Biochemist: An aspartate sits in a helix near the end of our target, an acidic side chain among largely nonpolar neighbours. The target is a DUF6455 domain-containing protein from Jannaschia, possibly just one domain of it.

Target sequence: MTNRPHPLGDVRLHLNLMRDMAKATGTDTETAFSEGRLHHAEWADALTRCRNCRSAEACRHWLDEYEALPRVIPEACENHAFFTDIQAAQLTR

Starting nanobody, numbered sequentially rather than by an antibody scheme: EVQLVESGGGLVQAGGFLRLSCELRGSGTSLNAFAWFRQAPGKEREFVAGMRGDTEYAEFVKGRFTISRDNAKSTVYLQMSSLKPEDTAIYFCARPRIGGPLRRVSGYAYWGRGTQVTVSS

Computed backbone of the complex, before any changes:
Amino acid sequence: MTNRPHPLGDVRLHLNLMRDMAKATGTDTETAFSEGRLHHAEWADALTRCRNCRSAEACRHWLDEYEALPRVIPEACENHAFFTDIQAAQLTR
Amino acid sequence: EVQLVESGGGLVQAGGFLRLSCELRGSGTSLNAFAWFRQAPGKEREFVAGMRGDTEYAEFVKGRFTISRDNAKSTVYLQMSSLKPEDTAIYFCARPRIGGPLRRVSGYAYWGRGTQVTVSS
Repeated sequence: MTNRPHPLGDVRLHLNLMRDMAKATGTDTETAFSEGRLHHAEWADALTRCRNCRSAEACRHWLDEYEALPRVIPEACENHAFFTDIQAAQLTR
Repeated sequence: EVQLVESGGGLVQAGGFLRLSCELRGSGTSLNAFAWFRQAPGKEREFVAGMRGDTEYAEFVKGRFTISRDNAKSTVYLQMSSLKPEDTAIYFCARPRIGGPLRRVSGYAYWGRGTQVTVSS
């Protein structure tokens, strides 16, 4: 029940969140792109999901915490499936 | 490219069982995420069972079907038991896009041609 759509978050902010989340969780998006396992359309969809997240400030705080890497993908992340799928392909090497 | 080939469908009496198979082929073929959908004539394709780490089943399955995989054979299965006439449909296996929703047709980029399951009363 959403009476009004909320505006999507800032593109650059959420792009940085996605890149930092990939680094924090050991998700190698660069190799996924170069090996053709990840396409720009899927990245764009993921960015839109991240921009639709209502917890961006909490996400930034979580990313800024000191923790031994790699960290577990947060269950609440709108891109949990996205990062999981990329990580699964890394393990089949 | 990804290619999916279903088999194992057929005609079976109510209360019977079938095992559907789907061979996954192509570059980057991980068995991490896949699903079975079905489509009866005149109806929309609907989710049956899927796997992305954990397994998920449509409510109508009610414990009658089991999704599984054999990584050595690059094959996924749907073990169907206690079959009912309303289970009659073409069954498709599918691979999601990276990050795609497991339960929605829109989350899938790769589909097999399907295998017919017909359950007689």

Structural biologist: Every structure and binding verdict here is computed, not measured. The starting design has no reliably modelled position on the target.

Biochemist: The first step is Ile98Val/Gly99Lys, in the binder's CDR3. Is that a weaker or stronger partner?

Structural biologist: Weaker, the prediction suggests. One side chain shrinks and a flexible glycine becomes a long cation, but neither design docks convincingly, so contacts cannot say why.

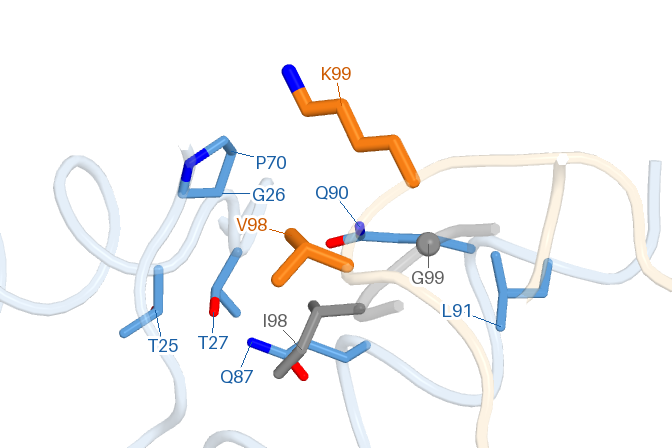
Ile98Val/Gly99Lys near target Thr25, Gln87 and Leu91, with the old binder overlaid on the new pose; old side chains are gray, new ones orange and target residues blue. Here and below, any dashes link polar atoms that lie close in one sampled model; the description keeps to bonds found in a majority of the models.

Biochemist: Pick the word for Thr29Asn/Ala33Pro/Ile98Phe: stronger or weaker?

Structural biologist: Weaker, as modelled. CDR1 gains an amide and a rigid proline, and CDR3 an aromatic ring, yet there is still no dependable interface to interpret.

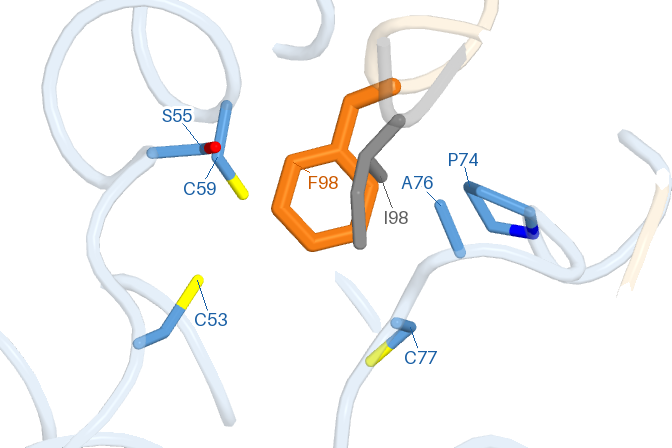
Ile98Phe near target Cys53, Pro74 and Cys77, with the old binder overlaid.

Biochemist: Characterise the effect of Asn32Leu/Leu102Ile.

Structural biologist: Unfavourable: predicted binding suffers. CDR1 becomes more hydrophobic and a CDR3 side chain branches differently, but placement remains uncertain. We keep the starting design.

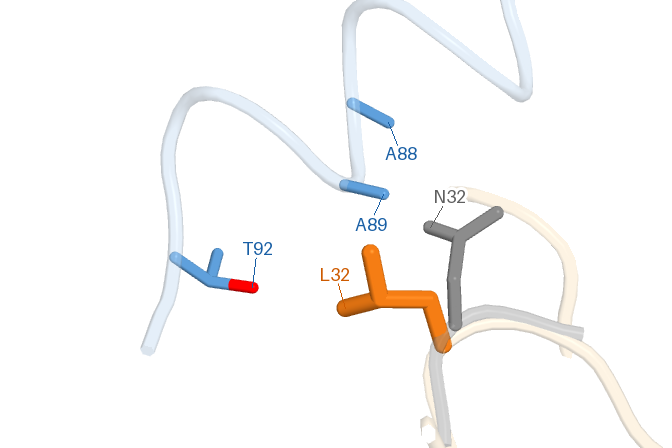
Asn32Leu near target Ala88, Ala89 and Thr92, with the old binder overlaid.

Biochemist: I need something at least as good as the best design so far. Does Thr29Asn/Ser30Tyr/Asn32Leu, all in CDR1, clear that bar?

Structural biologist: Yes, it is predicted to surpass it, and we carry all three forward. A credible pose appears. The binder's Tyr30 lies against target Arg37 and Ala89, Leu32 also meets Ala89, and Asn29 makes no lasting contact. A small alanine plausibly leaves room for bulky side chains to cover the helix. Tyr30 is the only replacement not seen in an earlier step, though it may depend on its companions.

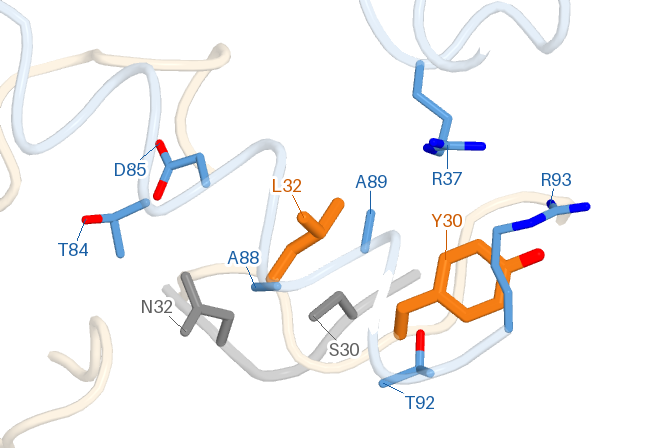
Asn32Leu and Ser30Tyr with target Arg37, Ala88, Ala89 and Thr92.

Biochemist: Hypothetically, would Tyr30Asn/Arg52Asn make binding worse or better?

Structural biologist: Much worse, by prediction, with no trustworthy pose left. Tyr30 covered target Arg37 and Ala89, while Arg52, in CDR2, rested on Ala81 and formed a salt bridge with Asp85, the aspartate you mentioned. Asparagine offers neither a ring nor a positive charge, so either loss could matter.

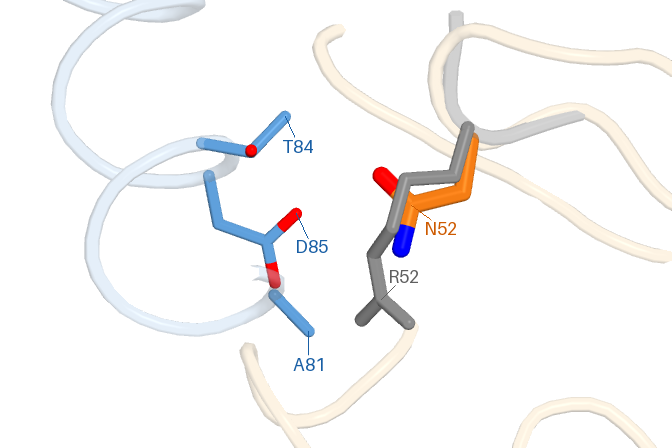
Arg52Asn near target Ala81, Thr84 and Asp85, overlaid on the earlier pose.

Biochemist: Suppose someone swaps in Leu31Arg/Arg97Lys/Gly99Gln. Is that an upgrade?

Structural biologist: No, a large predicted downgrade, and the docking becomes unreliable. The binder's Leu31 leaned on target Thr92, Arg97 on Glu42, and the Gly99 backbone hydrogen-bonded to Asp85. Glutamine might crowd that close approach, but the other replacements could also be responsible.

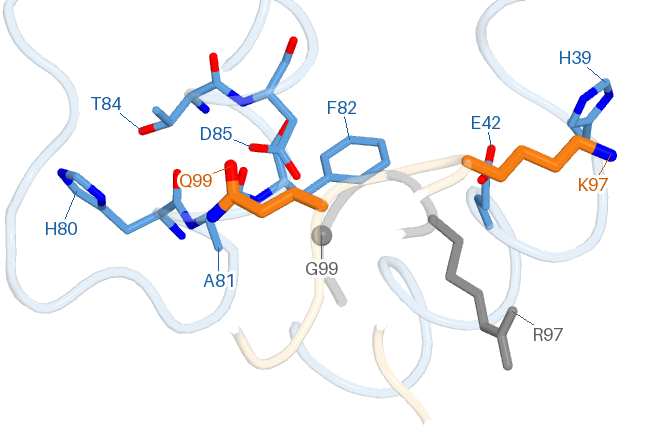
Gly99Gln and Arg97Lys near target Glu42, Phe82 and Asp85, overlaid on the earlier pose.

Biochemist: Is Leu31Trp/Arg97Tyr/Gly99Ser a weaker or stronger partner?

Structural biologist: Far weaker in the model, again without a settled pose. Bulky rings replace the side chains beside target Thr92 and Glu42, and the glycine at Asp85 gains a small side chain. Perhaps space is tight, but the three effects cannot be separated.

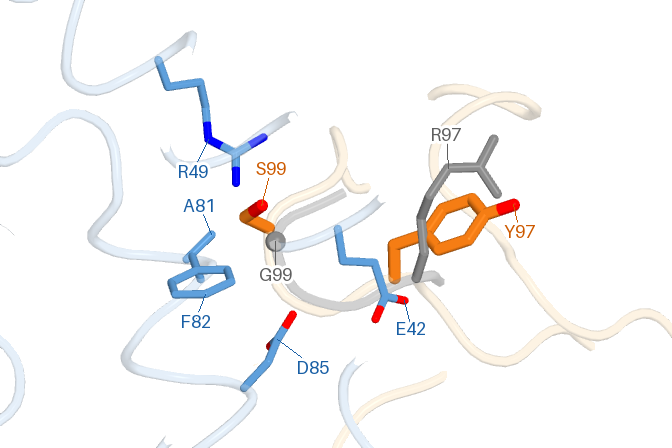
Gly99Ser and Arg97Tyr near target Glu42, Arg49 and Asp85, overlaid on the earlier pose.

Biochemist: Which word fits Leu32Val/Ile98His/Tyr110Trp, stronger or weaker?

Structural biologist: Weaker, by a wide computed margin, and the pose is lost. The binder's Ile98 nestled among target Leu38, Glu42, Phe82, Asp85 and Ile86, with a backbone hydrogen bond to Glu42. Polar histidine probably suits that partly greasy hollow poorly. Valine may also fall short of Ala89, while Tyr110, in CDR3, had no stable contact to lose.

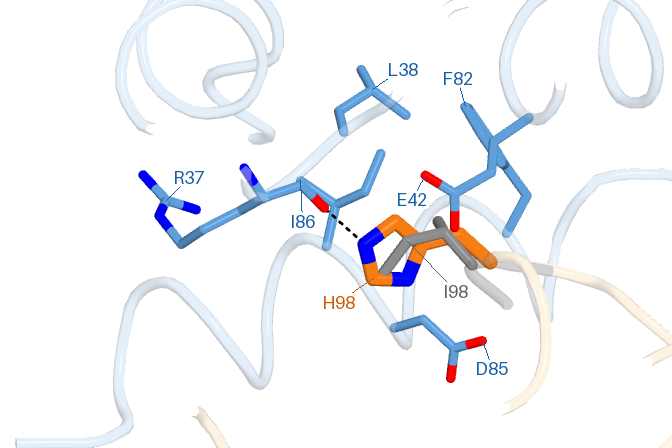
Ile98His with target Leu38, Glu42, Phe82 and Ile86.

Biochemist: What is the effect of Tyr30Asn/Arg52Leu?

Structural biologist: Strongly unfavourable: predicted binding suffers and no clear pose survives. Leucine could in principle cover target Ala81, but cannot pair with Asp85 as arginine did. Since the tyrosine ring goes too, the salt bridge's own worth stays unknown.

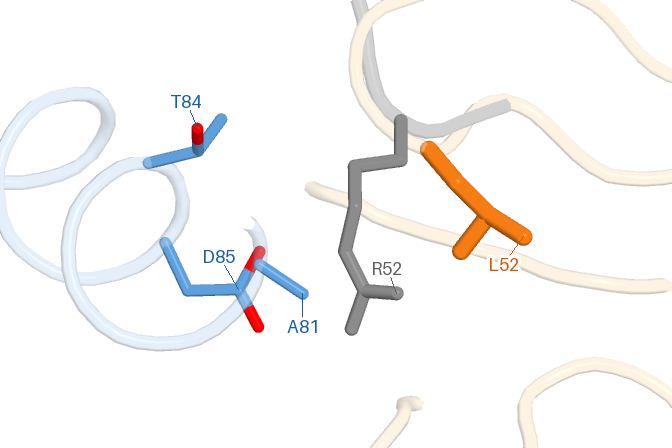
Arg52Leu near target Ala81, Thr84 and Asp85, overlaid on the earlier pose.

Biochemist: Does Leu31Gln/Arg52Tyr/Tyr110Leu at least match the best design so far?

Structural biologist: No, it is predicted to fall far short, with no convincing placement. This time Tyr30 stays, but the charge facing target Asp85 goes and the leucine against Thr92 turns polar. That fits a role for Arg52 without isolating it.

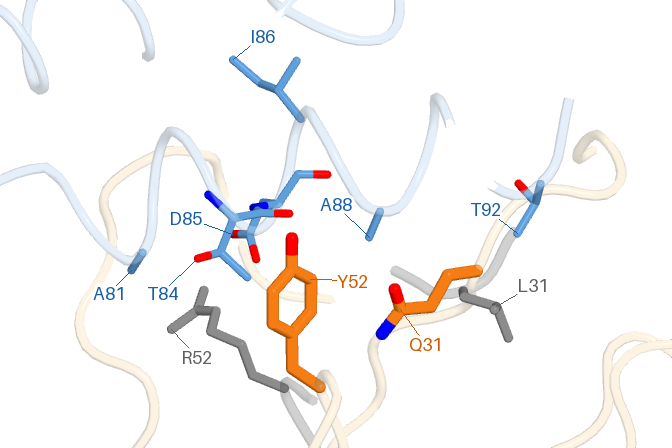
Arg52Tyr and Leu31Gln near target Ala81, Asp85 and Thr92, overlaid on the earlier pose.

Biochemist: Would Ala33Pro/Ile98Phe make this binder worse or better?

Structural biologist: Much better, the model says, and both are kept. Ala33 only grazed target Asp85, whereas proline sits against it and may stiffen CDR1. Phe98 retains all the isoleucine's contacts and adds Arg37 and Ala89, apparently filling the hollow more fully. Binder Tyr30 now reaches Arg93 and the Leu31 backbone hydrogen-bonds to Thr92, though Arg97 loosens from Glu42.

The two replacements share the credit. Both appeared in the second step without benefit, so they seem to need the setting that Tyr30 and Leu32 provide.

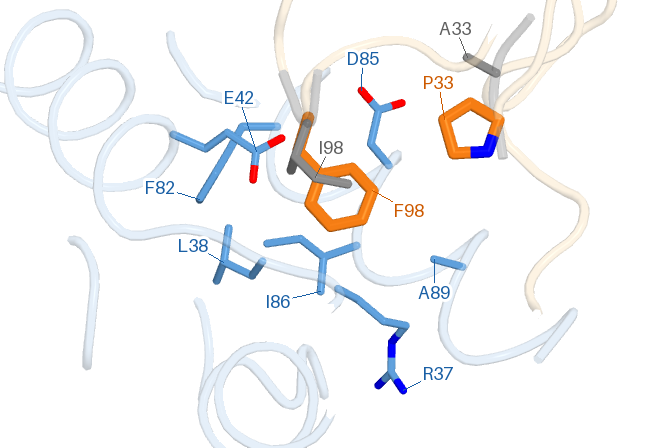
Ile98Phe and Ala33Pro with target Arg37, Leu38, Phe82, Asp85 and Ala89.

Biochemist: Suppose we put Arg104Glu/Gly107Ser into CDR3. An upgrade?

Structural biologist: No, a steep downgrade in predicted binding. Neither position holds the target before or after, yet binder Tyr30 loses Arg93, and Leu31 and Leu32 lose their bonds to the backbones of Thr92 and Ala89. The effect looks indirect, perhaps through loop shape or charge.

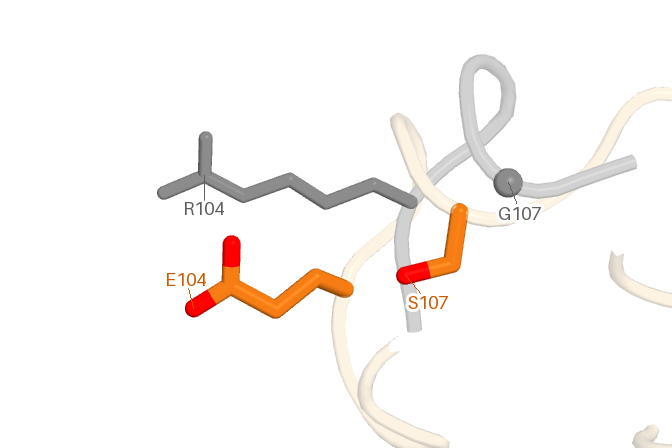
Arg104Glu and Gly107Ser, with no target residue close enough to draw.

Biochemist: Is Leu102Ile/Gly107Ser/Ala109Asp a weaker or stronger partner?

Structural biologist: Apparently neither; the prediction is about level. None of these CDR3 positions engages the target in either form, although binder Arg97 settles back against Glu42. We do not adopt them. With Gly107Ser tolerated here, suspicion for the previous step leans toward Arg104Glu.

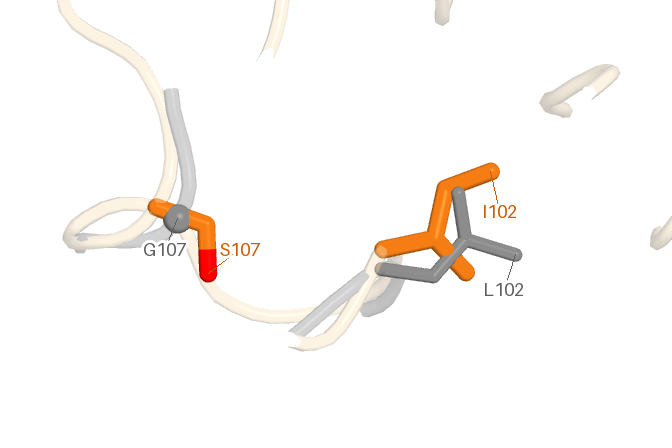
Leu102Ile and Gly107Ser, with no target residue within drawing range.

Biochemist: Stronger or weaker for Tyr30Asp/Pro33Tyr/Arg97His?

Structural biologist: Far weaker, as computed, and the pose becomes doubtful. Aspartate might seem a match for target Arg37 and Arg93, but it gives up the ring that spanned them and Ala89. Tyrosine may be too large for proline's place against Asp85. Arg97 merely brushed Glu42 and Asp85, though its charge could still count.

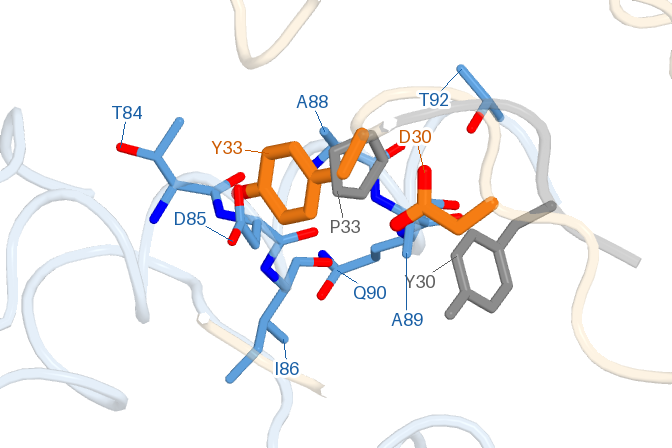
Tyr30Asp and Pro33Tyr near target Asp85, Ala89 and Thr92, overlaid on the earlier pose.

Biochemist: How would you characterise Leu32Phe/Phe98Leu/Tyr110Arg?

Structural biologist: Very unfavourable for predicted binding. Leu32 lay against target Ala88 and Thr92, with backbone hydrogen bonds to Ala89 and Thr92; phenylalanine only skims Ala89, suggesting a poor fit. Leu98 stays in the hollow but no longer reaches Arg37 or Ala89. Position 110 loses a faint touch on His39, and Leu31 its bond to the Thr92 backbone.

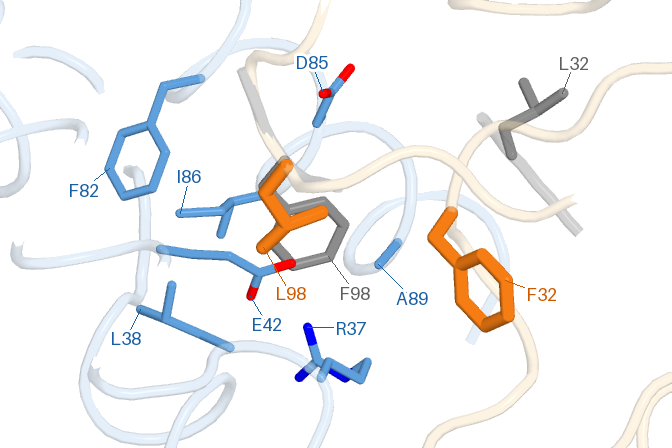
Phe98Leu and Leu32Phe with target Arg37, Leu38, Phe82 and Ala89.

Biochemist: Does Ser106Asp/Gly107Ser clear the bar set by the best design so far?

Structural biologist: No, it falls far below it in the prediction. These CDR3 positions have no persistent target contact either way, though binder Leu31 loses its bond to the Thr92 backbone. The contacts explain little, and added acidity alone is a weak answer, since the variant carrying Asp109 held level.

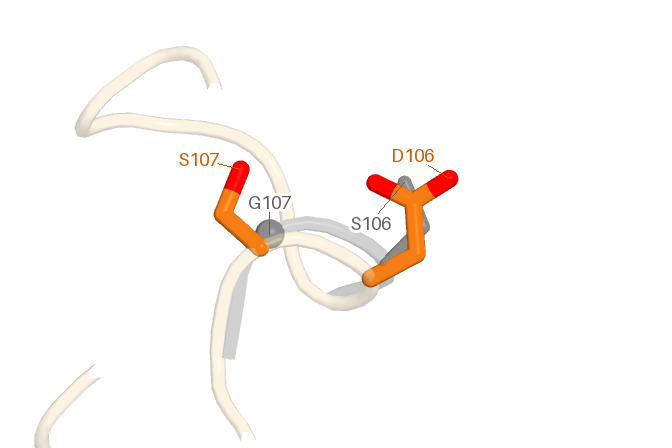
Ser106Asp and Gly107Ser, with the old binder overlaid and no target residue close enough to draw.

Biochemist: Hypothetically, is binding worse or better with Leu102Ile/Arg104Glu?

Structural biologist: Far worse, as modelled, and the docking is no longer dependable. Neither original residue had a steady hold on the target. Leu102Ile was tolerated in another combination, while both variants with Glu104 fare badly. I infer that Arg104 helps indirectly, although the contacts do not show how.

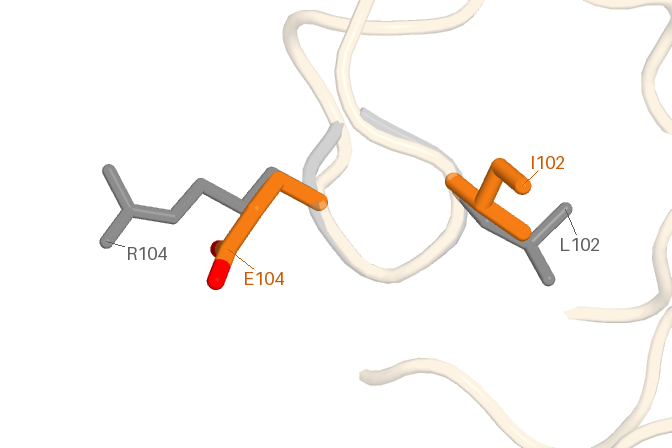
Leu102Ile and Arg104Glu, overlaid on the earlier pose, with no target residue within drawing range.

Biochemist: Suppose someone swaps in Tyr30Asn/Phe98Ile. Is that an upgrade?

Structural biologist: No, a major predicted downgrade. Asn30 lets go of target Arg37, Ala89 and Arg93, and Ile98 stays in the hollow but misses Arg37 and Ala89. Binder Leu31 loses its hydrogen bonds to Thr92 and Leu32 leaves Ala88. A new bond from Asn29 to Thr92 evidently does not make up for that.

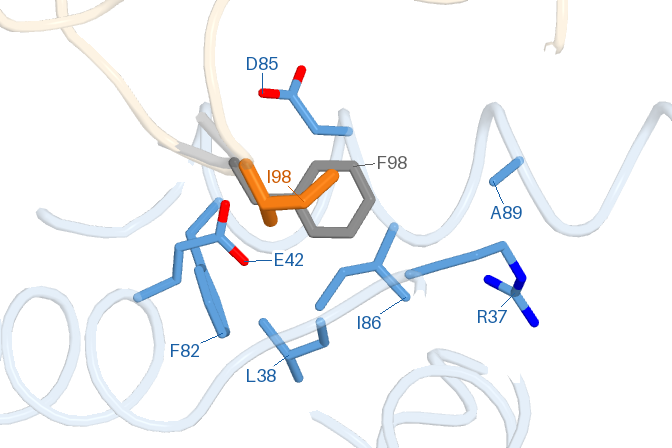
Phe98Ile with target Arg37, Leu38, Phe82 and Ala89.

Biochemist: Which design comes out best overall?

Structural biologist: The one carrying Thr29Asn/Ser30Tyr/Asn32Leu/Ala33Pro/Ile98Phe. It has a confidently modelled interface and far better predicted binding than the start.

Its sequence: EVQLVESGGGLVQAGGFLRLSCELRGSGNYLLPFAWFRQAPGKEREFVAGMRGDTEYAEFVKGRFTISRDNAKSTVYLQMSSLKPEDTAIYFCARPRFGGPLRRVSGYAYWGRGTQVTVSS

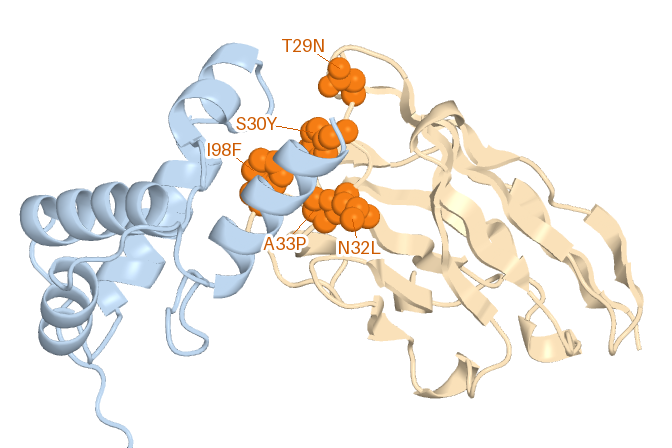
The whole final complex, with the target pale blue, the binder pale orange and side chains that differ from the start as orange spheres.

Biochemist: So what does this target want from a binder?

Structural biologist: The predictions favor two aromatic anchors on the binder: Phe98 in the hollow lined by target Leu38, Phe82 and Ile86, and Tyr30 across Arg37, Ala89 and Arg93. Around target Asp85, they favor a positive Arg52 for the salt bridge, a compact Pro33, and Gly99 offering its backbone. Leucines at binder positions 31 and 32 suit the helix end, where their backbones form hydrogen bonds and Leu32 covers Ala88 and Thr92.

They argue against small polar residues at binder position 30, smaller or more polar ones at 98, a ring at 32, losing the charge at 52, and acids at 104 or 106, even though those two lie off the interface. Because the replacements always come in groups, each of these preferences remains an inference.